The target is a SPOR domain-containing protein from Arthrobacter virus Liebe. Its site spans a helix, neighbouring strands and nearby loops, and the binder is an antibody Fv.

Target sequence: MSRGRAYMKADDDLYRVVVSNPGGGSLILGPYASLGAARAQATRHGGYGYDVEVQVASPSWRPVPAPDPK

Starting design: VH: QVQLVQSGAEVKKPGSSVKVSCKASGYSFTDYGENWVRQAPGQGLEWMGEINLFFRTIYYNEKFKAKATITADKSTSTAYMELSSLRSEDTAVYYCARAPLEDPQILDYWGQGTTVTVSS VL: DIQMTQSPSSLSASVGDRVTITCRASQDIKDDLNWYQQKPGKAPKLLIYYADSLESGVPSRFSGSGSGTDFTFTISSLQPEDIATYFCQQGSTRHKTFGGGTKVEIK

Backbone model:
């Protein structure tokens, strides 16, 4: 796949882009493992005339409980 | 299975109008922008406009702004394009095509096309 | 509007030949360029998006390259089923524009 990284470091921040239009819906793009990837998407959608905002999060990862054994 | 099924061929007289439909199935209609593209006989492709129900936008190629009216019906997942004041140069195949919200530059699936013939 | 100049307008090649088609944009469009195949009597089908990314289910003999203003589409070994017209399309702005098309035939 050519659209993003296959993995990330455990401490990496995540980035996303909020794309919106007044009177319409809001679309969340991401998460992206790099600010550059998020900014590229913001530029594409901004070029289409949408409102864009790049956001960052520092995630806290926890395991999902395993399915019960049968 | 994604499908864009367009209405059948039309033969029209100059001065009349035609409304072409494009019924979507196999995906959430409001998660894509529905685009219209024309192809005159033996010619290339021209983008005409887009309706996007998620963002509530309609955009037109300036060339077709007075010719085409794009609408959609969310409840039937159907996009429409009406062409008014038809002239012989409006003879073409008209395609609908969808663009993902996240990759709006891409027309990833196309309808089969609707032939509109304008003749006396 | 961004103009797309596609060349050649037509070509004939033998089965197994390498086929190259070019598109030039009138301004910098970064990688916002797609390639479509249109077989006779059919709708266009997306082959390549973002200049060099292969759409799912498209054979690996198709490829694209370039960025900015100059783009190339290649069929590494032409097959009989590749008879079609190929179009480039830019989407750098909402007003999408297409190249004039390249008709590919078998000798």
């Amino acid at each position: 796949m050519s659209r993003g990284r296959a993995y990330m470091k455990a401490d990496d921040d995540l980035y996303r882009v909020v794309v919106s239009n007044p009177g319409g819906g809001s679309l969340i793009l991401g998460p992206y493992a790099s600010l550059g990837a998020a900014r590229a998407q913001a530029t594409r959608h901004g070029g289409y005339g949408y409102d864009v905002e790049v956001q960052v999060a520092s995630p806290s990862w926890r395991p999902v409980p395993a399915p019960d054994p049968k | 299975q994604v499908q864009l099924v367009q209405s059948g061929a039309e033969v029209k007289k100059p001065g009349s109008s035609v409304k072409v439909s494009c019924k979507a199935s196999g995906y959430s209609f409001t998660d894509y922008g529905e685009n219209w593209v024309r192809q005159a006989p033996g010619q290339g492709l021209e983008w005409m406009g887009e309706i996007n129900l998620f963002f509530r936008t309609i955009y037109y190629n300036e060339k077709f702004k007075a010719k085409a009216t794009i609408t959609a019906d969310k409840s039937t997942s159907t996009a429409y394009m009406e062409l008014s004041s038809l002239r012989s140069e409006d003879t073409a195949v008209y395609y609908c095509a969808r663009a993902p919200l996240e990759d709006p530059q891409i027309l990833d699936y196309w309808g089969q096309g609707t032939t509109v013939t304008v003749s006396s | 509007d961004i103009q797309m100049t596609q060349s050649p307008s037509s070509l004939s090649a033998s089965v197994g030949d390498r086929v190259t088609i070019t598109c030039r944009a009138s301004q910098d469009i970064k990688d916002d360029l797609n390639w479509y195949q249109q077989k006779p009597g059919k709708a266009p089908k997306l082959l390549i998006y973002y200049a060099d990314s292969l759409e799912s289910g498209v054979p690996s003999r198709f490829s694209g390259s370039g960025s900015g203003t100059d783009f190339t589409f290649t069929i590494s070994s032409l097959q009989p089923e590749d008879i079609a017209t190929y179009f480039c399309q830019q989407g750098s702005t909402r007003h999408k524009t297409f190249g004039g098309g390249t008709k590919v035939e078998i000798k």

All structures and binding outcomes here are computed predictions, with nothing measured in an assay. Numbering runs sequentially along each chain rather than following an antibody scheme. Binder residues are marked VH or VL, and unmarked residues are the target's.

At the start, VH F54 and VH F55 lie against the strands around L27, and VH P104 rests on H45 and Y48 in the helix. VL D31 and VL D32 form salt bridges with R44, while CDR-L3 hydrogen-bonds to Y48.

## Variant 1: VH D103H + I106F

In CDR-H3, VH D103 only grazes Q41, and VH I106 has no steady target contact. Basically, the pair pushes predicted binding upward, and it becomes the running best.

Neither new side chain engages much, but hydrogen bonds appear from VH E102 to Q41, and from VH P104 and VL K96 to Y48. The benefit may be indirect, through how the loop sits.

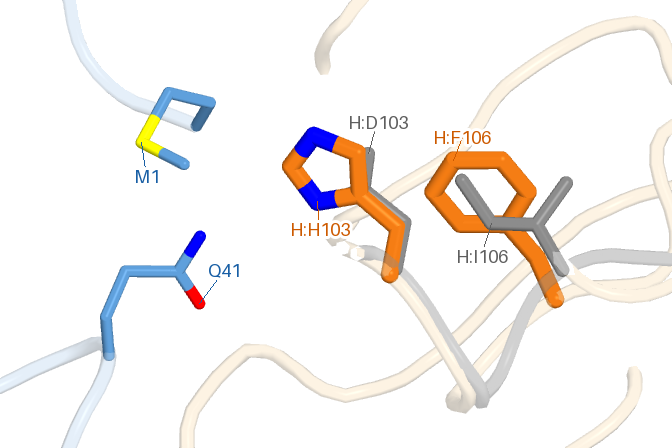
VH D103H + I106F near target M1 and Q41, with old side chains gray, new ones orange and target residues blue. Only one of the repeated predictions is pictured each time, with dashes for its possible hydrogen bonds; the discussion ignores those that don't recur across predictions.

## Variant 2: VH P104N + VL Y49R

VH P104 rests on H45 and Y48, while framework residue VL Y49 brushes M1. This variant is predicted to be looser than the running best and is dropped.

No reliable pose emerges. A polar asparagine may suit those target rings poorly, though the arginine could also be responsible.

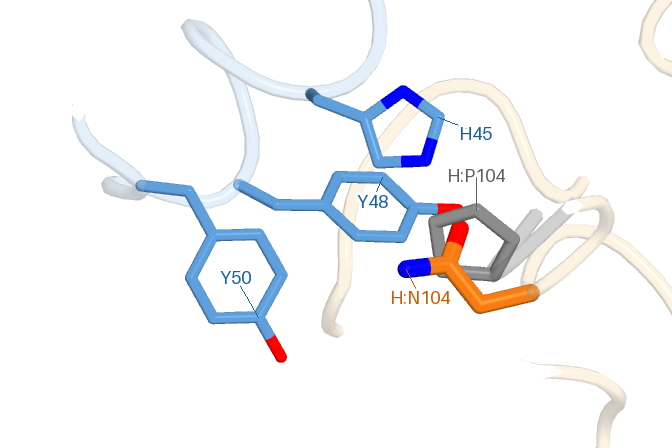
VH P104N with target H45, Y48 and Y50.

## Variant 3: VL D52W + S53K

Both original CDR-L2 residues skim the target's N-terminus. Built from the running best, the variant is modelled as neither stronger nor weaker, and is not kept.

The tryptophan lies against R3, the lysine finds no steady partner, and VH E102 loses its bond to Q41. Gain and loss may cancel.

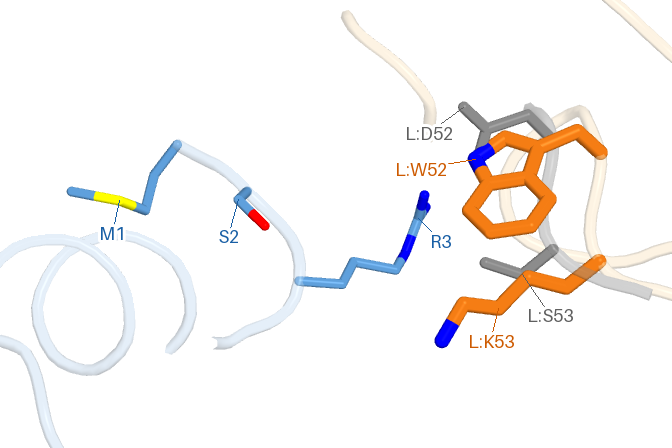
VL D52W + S53K with target M1, S2 and R3.

## Variant 4: VH R56Y + T57L

In CDR-H2, VH R56 lies over G23 and G24, and VH T57 grazes N21. For this pair, the model expects binding to hold, so the running best stands.

The tyrosine loses the glycine contacts and VH F54 lets go of G25, but CDR-H3 gains packing on L29 and R3, plausibly an even trade.

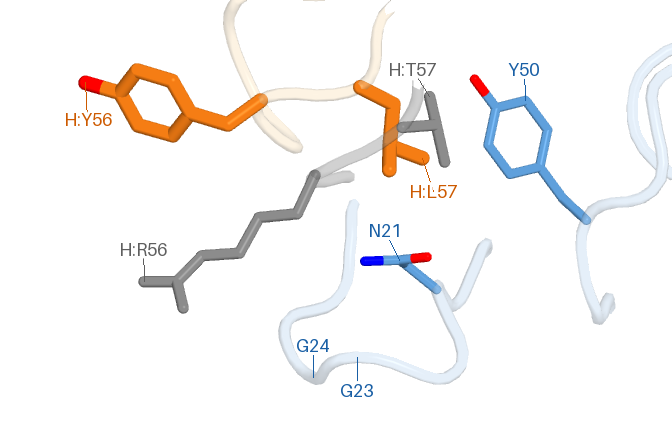
VH R56Y + T57L with target N21, G23 and G24.

## Variant 5: VH T57Q + P104I

VH T57 is marginal at N21, whereas VH P104 sits on H45 and Y48. With these changes, the binder is predicted to bind more tightly, and both carry forward.

The glutamine stays marginal, and the isoleucine covers the same rings as the proline did. VH E102 now reaches L29 and Y32, and VH N52 bonds to target Y50. A larger hydrophobic side chain or freer backbone may seat the loop better, though neither change is tested alone.

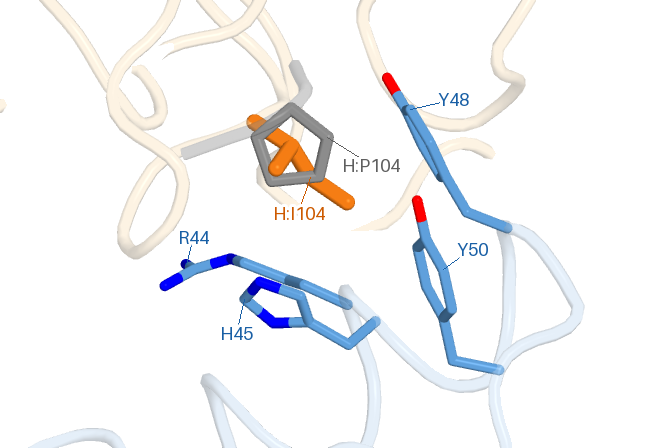
VH P104I with target R44, H45, Y48 and Y50.

## Variant 6: VH F55L + L101Q

VH F55 covers V19, N21, L27 and target Y50. VH L101 touches L27 and makes a backbone hydrogen bond with H45. What the pair produces is far weaker predicted binding, and it is discarded.

The model cannot place this variant confidently. Losing a ring and adding polarity probably undermines the hydrophobic patch around L27.

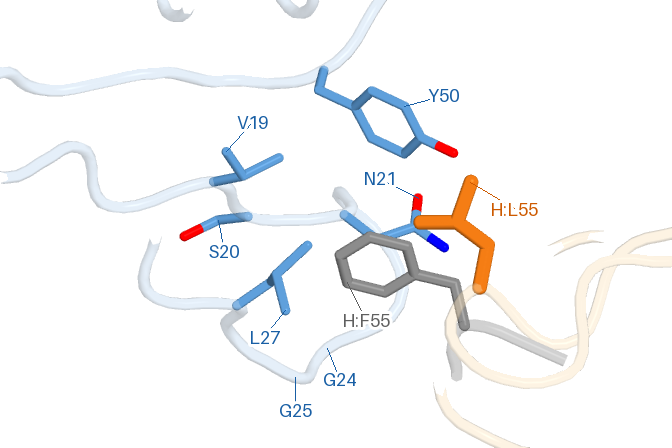
VH F55L, laid onto the earlier design's pose, with target V19, N21, L27 and Y50.

## Variant 7: VH Q105L + VL D32Y

VH Q105 lies against R44 and Y48, and VL D32 pairs with the charge of R44. These changes push predicted binding downward and are left behind.

The leucine keeps the same neighbours, but the tyrosine merely leans on R44, and VH H103 loses a hydrogen bond to Q41. Packing seems a poor substitute for these polar interactions.

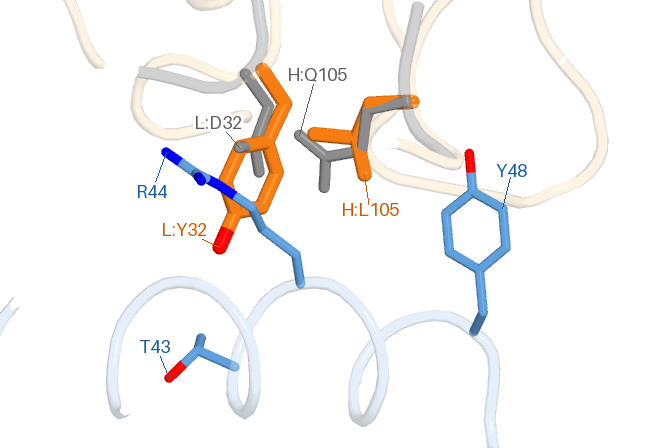
VH Q105L + VL D32Y with target T43, R44 and Y48.

## Variant 8: VH R56D + Q105S

VH R56 by now has no steady contact, while VH Q105 still touches R44 and Y48. The variant is computed to be tighter than the running best and replaces it.

The aspartate has no stable partner and the serine hardly reaches the helix. However, VL K30 now meets T43 and VL D32 adds packing against R44, so a smaller residue may let VL settle closer. The charge reversal could also contribute.

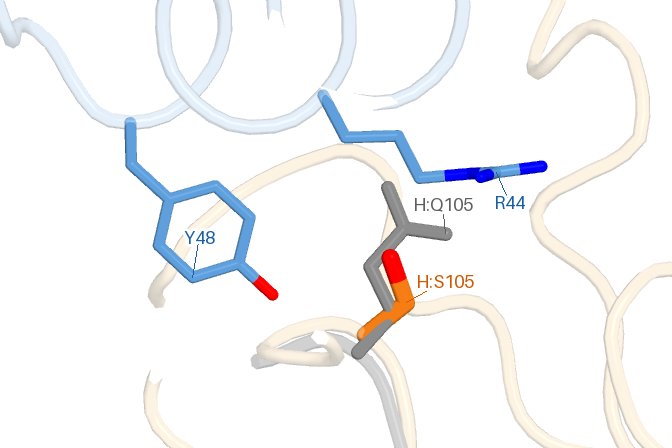
VH Q105S with target R44 and Y48.

## Variant 9: VH L101E + E102D

VH L101 contacts L27 and H45, and VH E102 lies along L29 and hydrogen-bonds to Y32. The resulting variant is predicted to be much the weaker binder and is rejected.

There is no trustworthy pose to inspect. A charge beside L27 is probably costly, and the shorter aspartate may fall short of Y32.

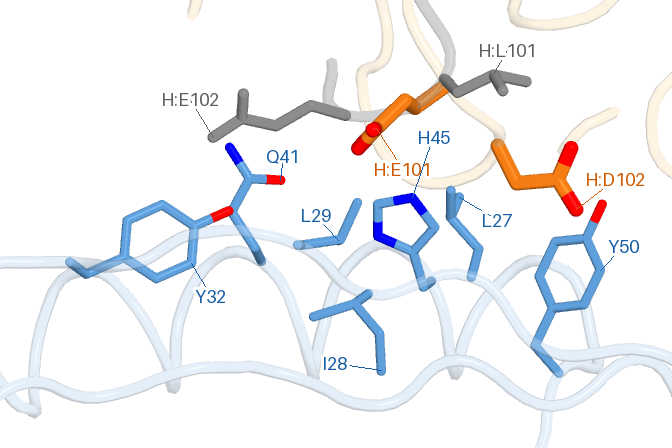
VH L101E + E102D, laid onto the earlier design's pose, with target L27, L29, Y32 and H45.

## Variant 10: VH F106Q + VL E55D + VL K96H

VH F106 now rests on R3, VL E55 forms a salt bridge with it, and VL K96 bonds to Y48. For this trio, the model expects binding to fall, so none is kept.

The glutamine and aspartate both lose R3, as does VH D108, and the histidine touches Y48 without a hydrogen bond. Releasing R3 is a likely part of the cost.

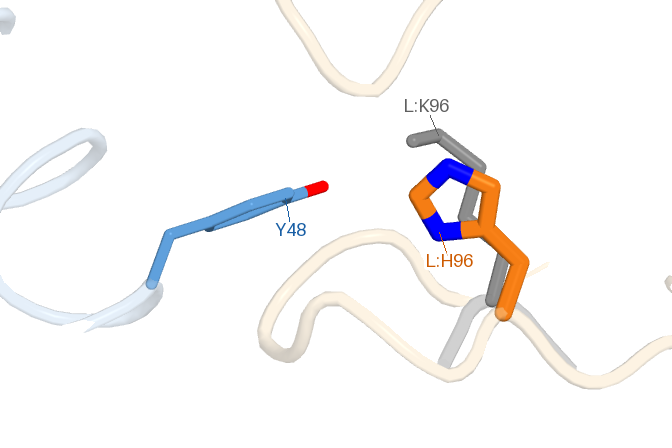
VL K96H with target Y48.

## Variant 11: VL S92K + T93K

In CDR-L3, VL S92 skims G47 and Y48, and VL T93 makes a backbone hydrogen bond with Y48. With the lysines, modelled binding appears just as tight, and the running best stays.

Both local contacts persist, plausibly because they depend little on the side chains. Contacts with R3 and T43 lapse elsewhere without evident cost.

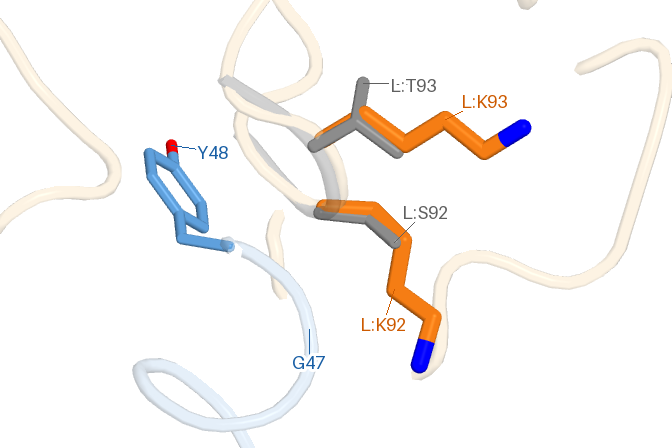
VL S92K + T93K with target G47 and Y48.

## Variant 12: VL Y49F + G91A

VL Y49 lies against R3, and VL G91 has a backbone hydrogen bond with Y48. What these changes produce is far weaker predicted binding, and they are dropped.

Both contacts survive, though VL K96 loses its bond to Y48. That hardly explains so large a fall. The added methyl may crowd the loop, or the missing hydroxyl may matter.

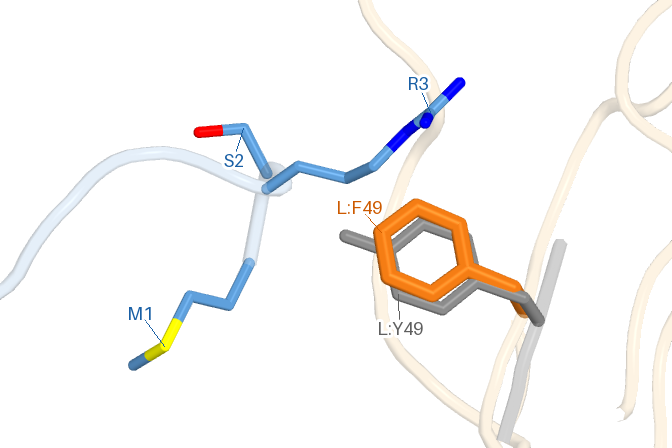
VL Y49F with target M1, S2 and R3.

## Variant 13: VH F55S + E102R

VH F55 spans N21, G25, S26 and target Y50, while VH E102 holds L29 and Y32. The pair pushes computed binding sharply downward and is discarded.

The pose shifts, the serine keeps only N21, and the arginine merely brushes its surroundings. Contacts with L27 and R3 go too, suggesting that one or both original residues help position the whole binder.

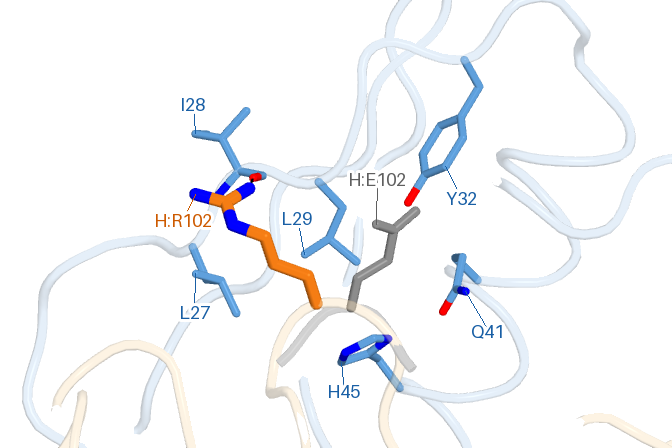
VH E102R with target L29, Y32, Q41 and H45.

## Variant 14: VH D108W + VL R94Y

VH D108 forms a salt bridge with R3, and VL R94 hydrogen-bonds to the Y48 backbone and target Y50. The prediction is much looser than the running best, which stands.

The tryptophan finds no lasting contact, the tyrosine retains only packing on Y48, and VH F106 leaves R3. Aromatic bulk apparently cannot replace the polar links.

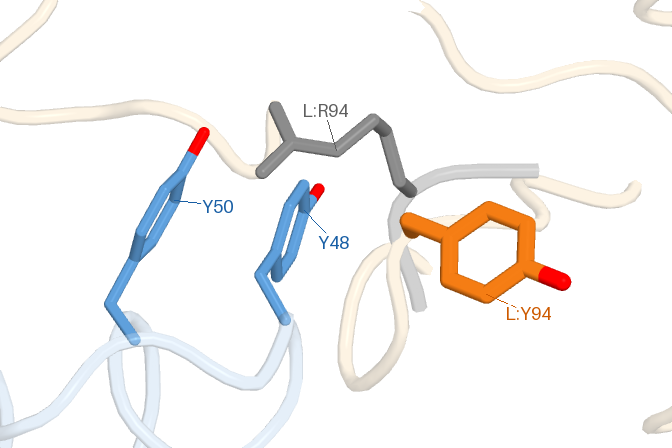
VL R94Y with target Y48 and Y50.

## Variant 15: VH F54H + VH P100S + VL S92K

VH F54 rests on S26 and L27, VH P100 grazes R3, and VL S92 skims G47 and Y48. Built from the running best, this variant is predicted to be the stronger binder, and all three changes carry forward.

The histidine keeps L27 and hydrogen-bonds to the S26 backbone, the serine has no steady contact, and the lysine stays peripheral. A polar ring satisfying a strand's backbone is an attractive explanation, but no variant isolates it.

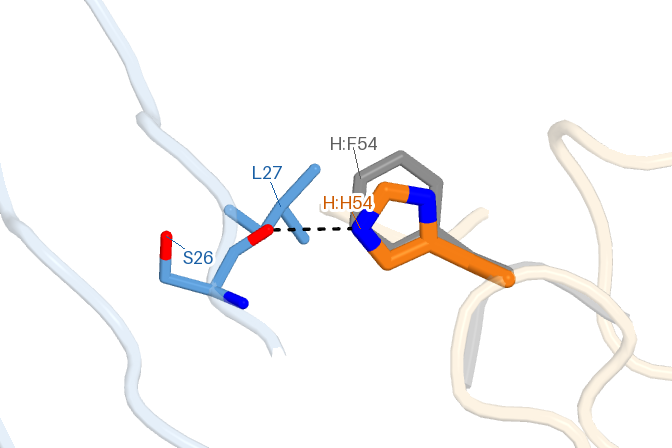
VH F54H with target S26 and L27.

## Variant 16: VL D32N + T93K

VL D32 forms a salt bridge with R44, and VL T93 has its backbone bond with Y48. Here the model expects binding to hold, and neither change is adopted.

The asparagine hydrogen-bonds to R44 and the lysine preserves the backbone bond. A neutral polar partner may suffice for R44 while VL D31 supplies the charge.

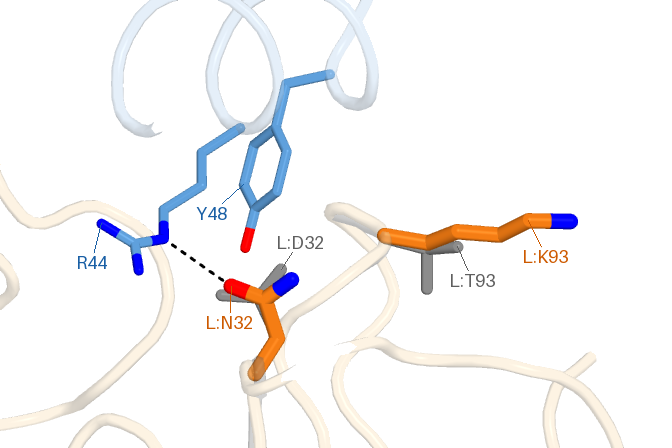
VL D32N + T93K with target R44 and Y48.

## Variant 17: VH H103D + I104L

VH H103 touches R3 and bonds to Q41, and VH I104 covers H45 and Y48. With this pair, the binder is predicted to bind less tightly, so the running best remains.

The aspartate keeps Q41 but loses R3, while the leucine retains the isoleucine's contacts. Hydrogen bonds from VL Y50 to Q41 and VL K96 to Y48 disappear. Either the lost ring or the altered branching could be responsible.

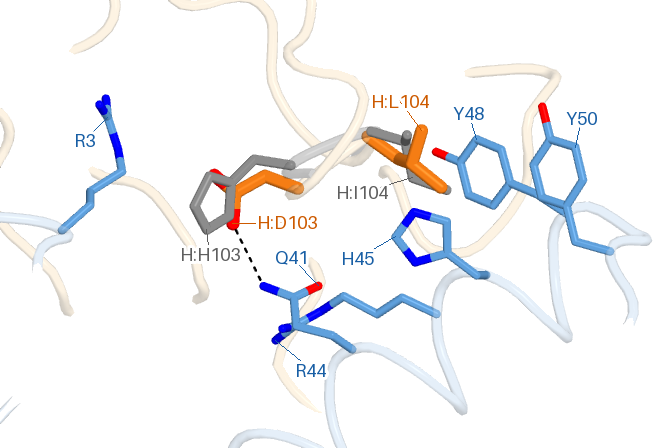
VH H103D + I104L with target R3, Q41, H45 and Y48.

## The overall best design

Variant 15 is the overall best, carrying VH F54H + R56D + T57Q + P100S + D103H + P104I + Q105S + I106F and VL S92K. Its predicted binding is far better than the starting design's, with moderate confidence in the interface.

Final design: VH: QVQLVQSGAEVKKPGSSVKVSCKASGYSFTDYGENWVRQAPGQGLEWMGEINLHFDQIYYNEKFKAKATITADKSTSTAYMELSSLRSEDTAVYYCARASLEHISFLDYWGQGTTVTVSS VL: DIQMTQSPSSLSASVGDRVTITCRASQDIKDDLNWYQQKPGKAPKLLIYYADSLESGVPSRFSGSGSGTDFTFTISSLQPEDIATYFCQQGKTRHKTFGGGTKVEIK

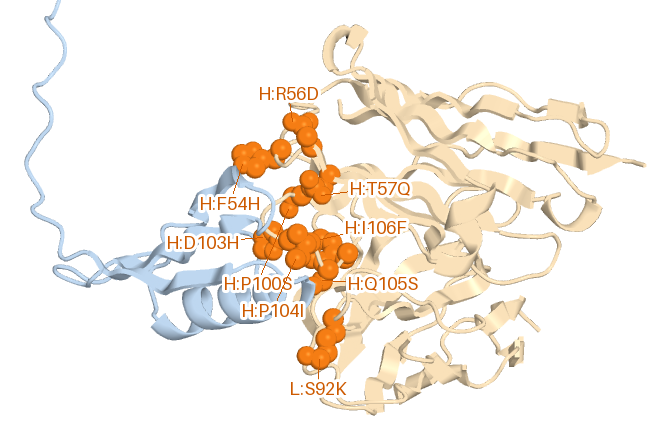
The final complex, with the target pale blue, the binder pale orange and side chains that differ from the start as orange spheres.

On the strands, the predictions favor an aromatic at VH 55, a hydrophobic residue at VH 101 against L27, and glutamate at VH 102 reaching L29 and Y32. Histidine fits at VH 54, where it can bond to the target backbone.

On the helix, they favor isoleucine at VH 104 over H45 and Y48, beside a small residue at VH 105. Y48 takes hydrogen bonds from VL G91, VL R94 and VL K96, and R44 takes acidic or small polar partners at VL 31 and VL 32. Near the N-terminus, R3 is best served by the rings of VH H103, VH F106 and VL Y49, with the charge of VL E55.

VH 56, VH 57, VL 92 and VL 93 look tolerant. Since changes always come in groups, individual assignments remain inferences. The predictions argue against shrinking or adding polarity to VH F55 and VH L101, stripping R3 of its partners, or trading salt bridges for aromatic bulk. Even conservative changes beside R3 and Y48 deserve caution.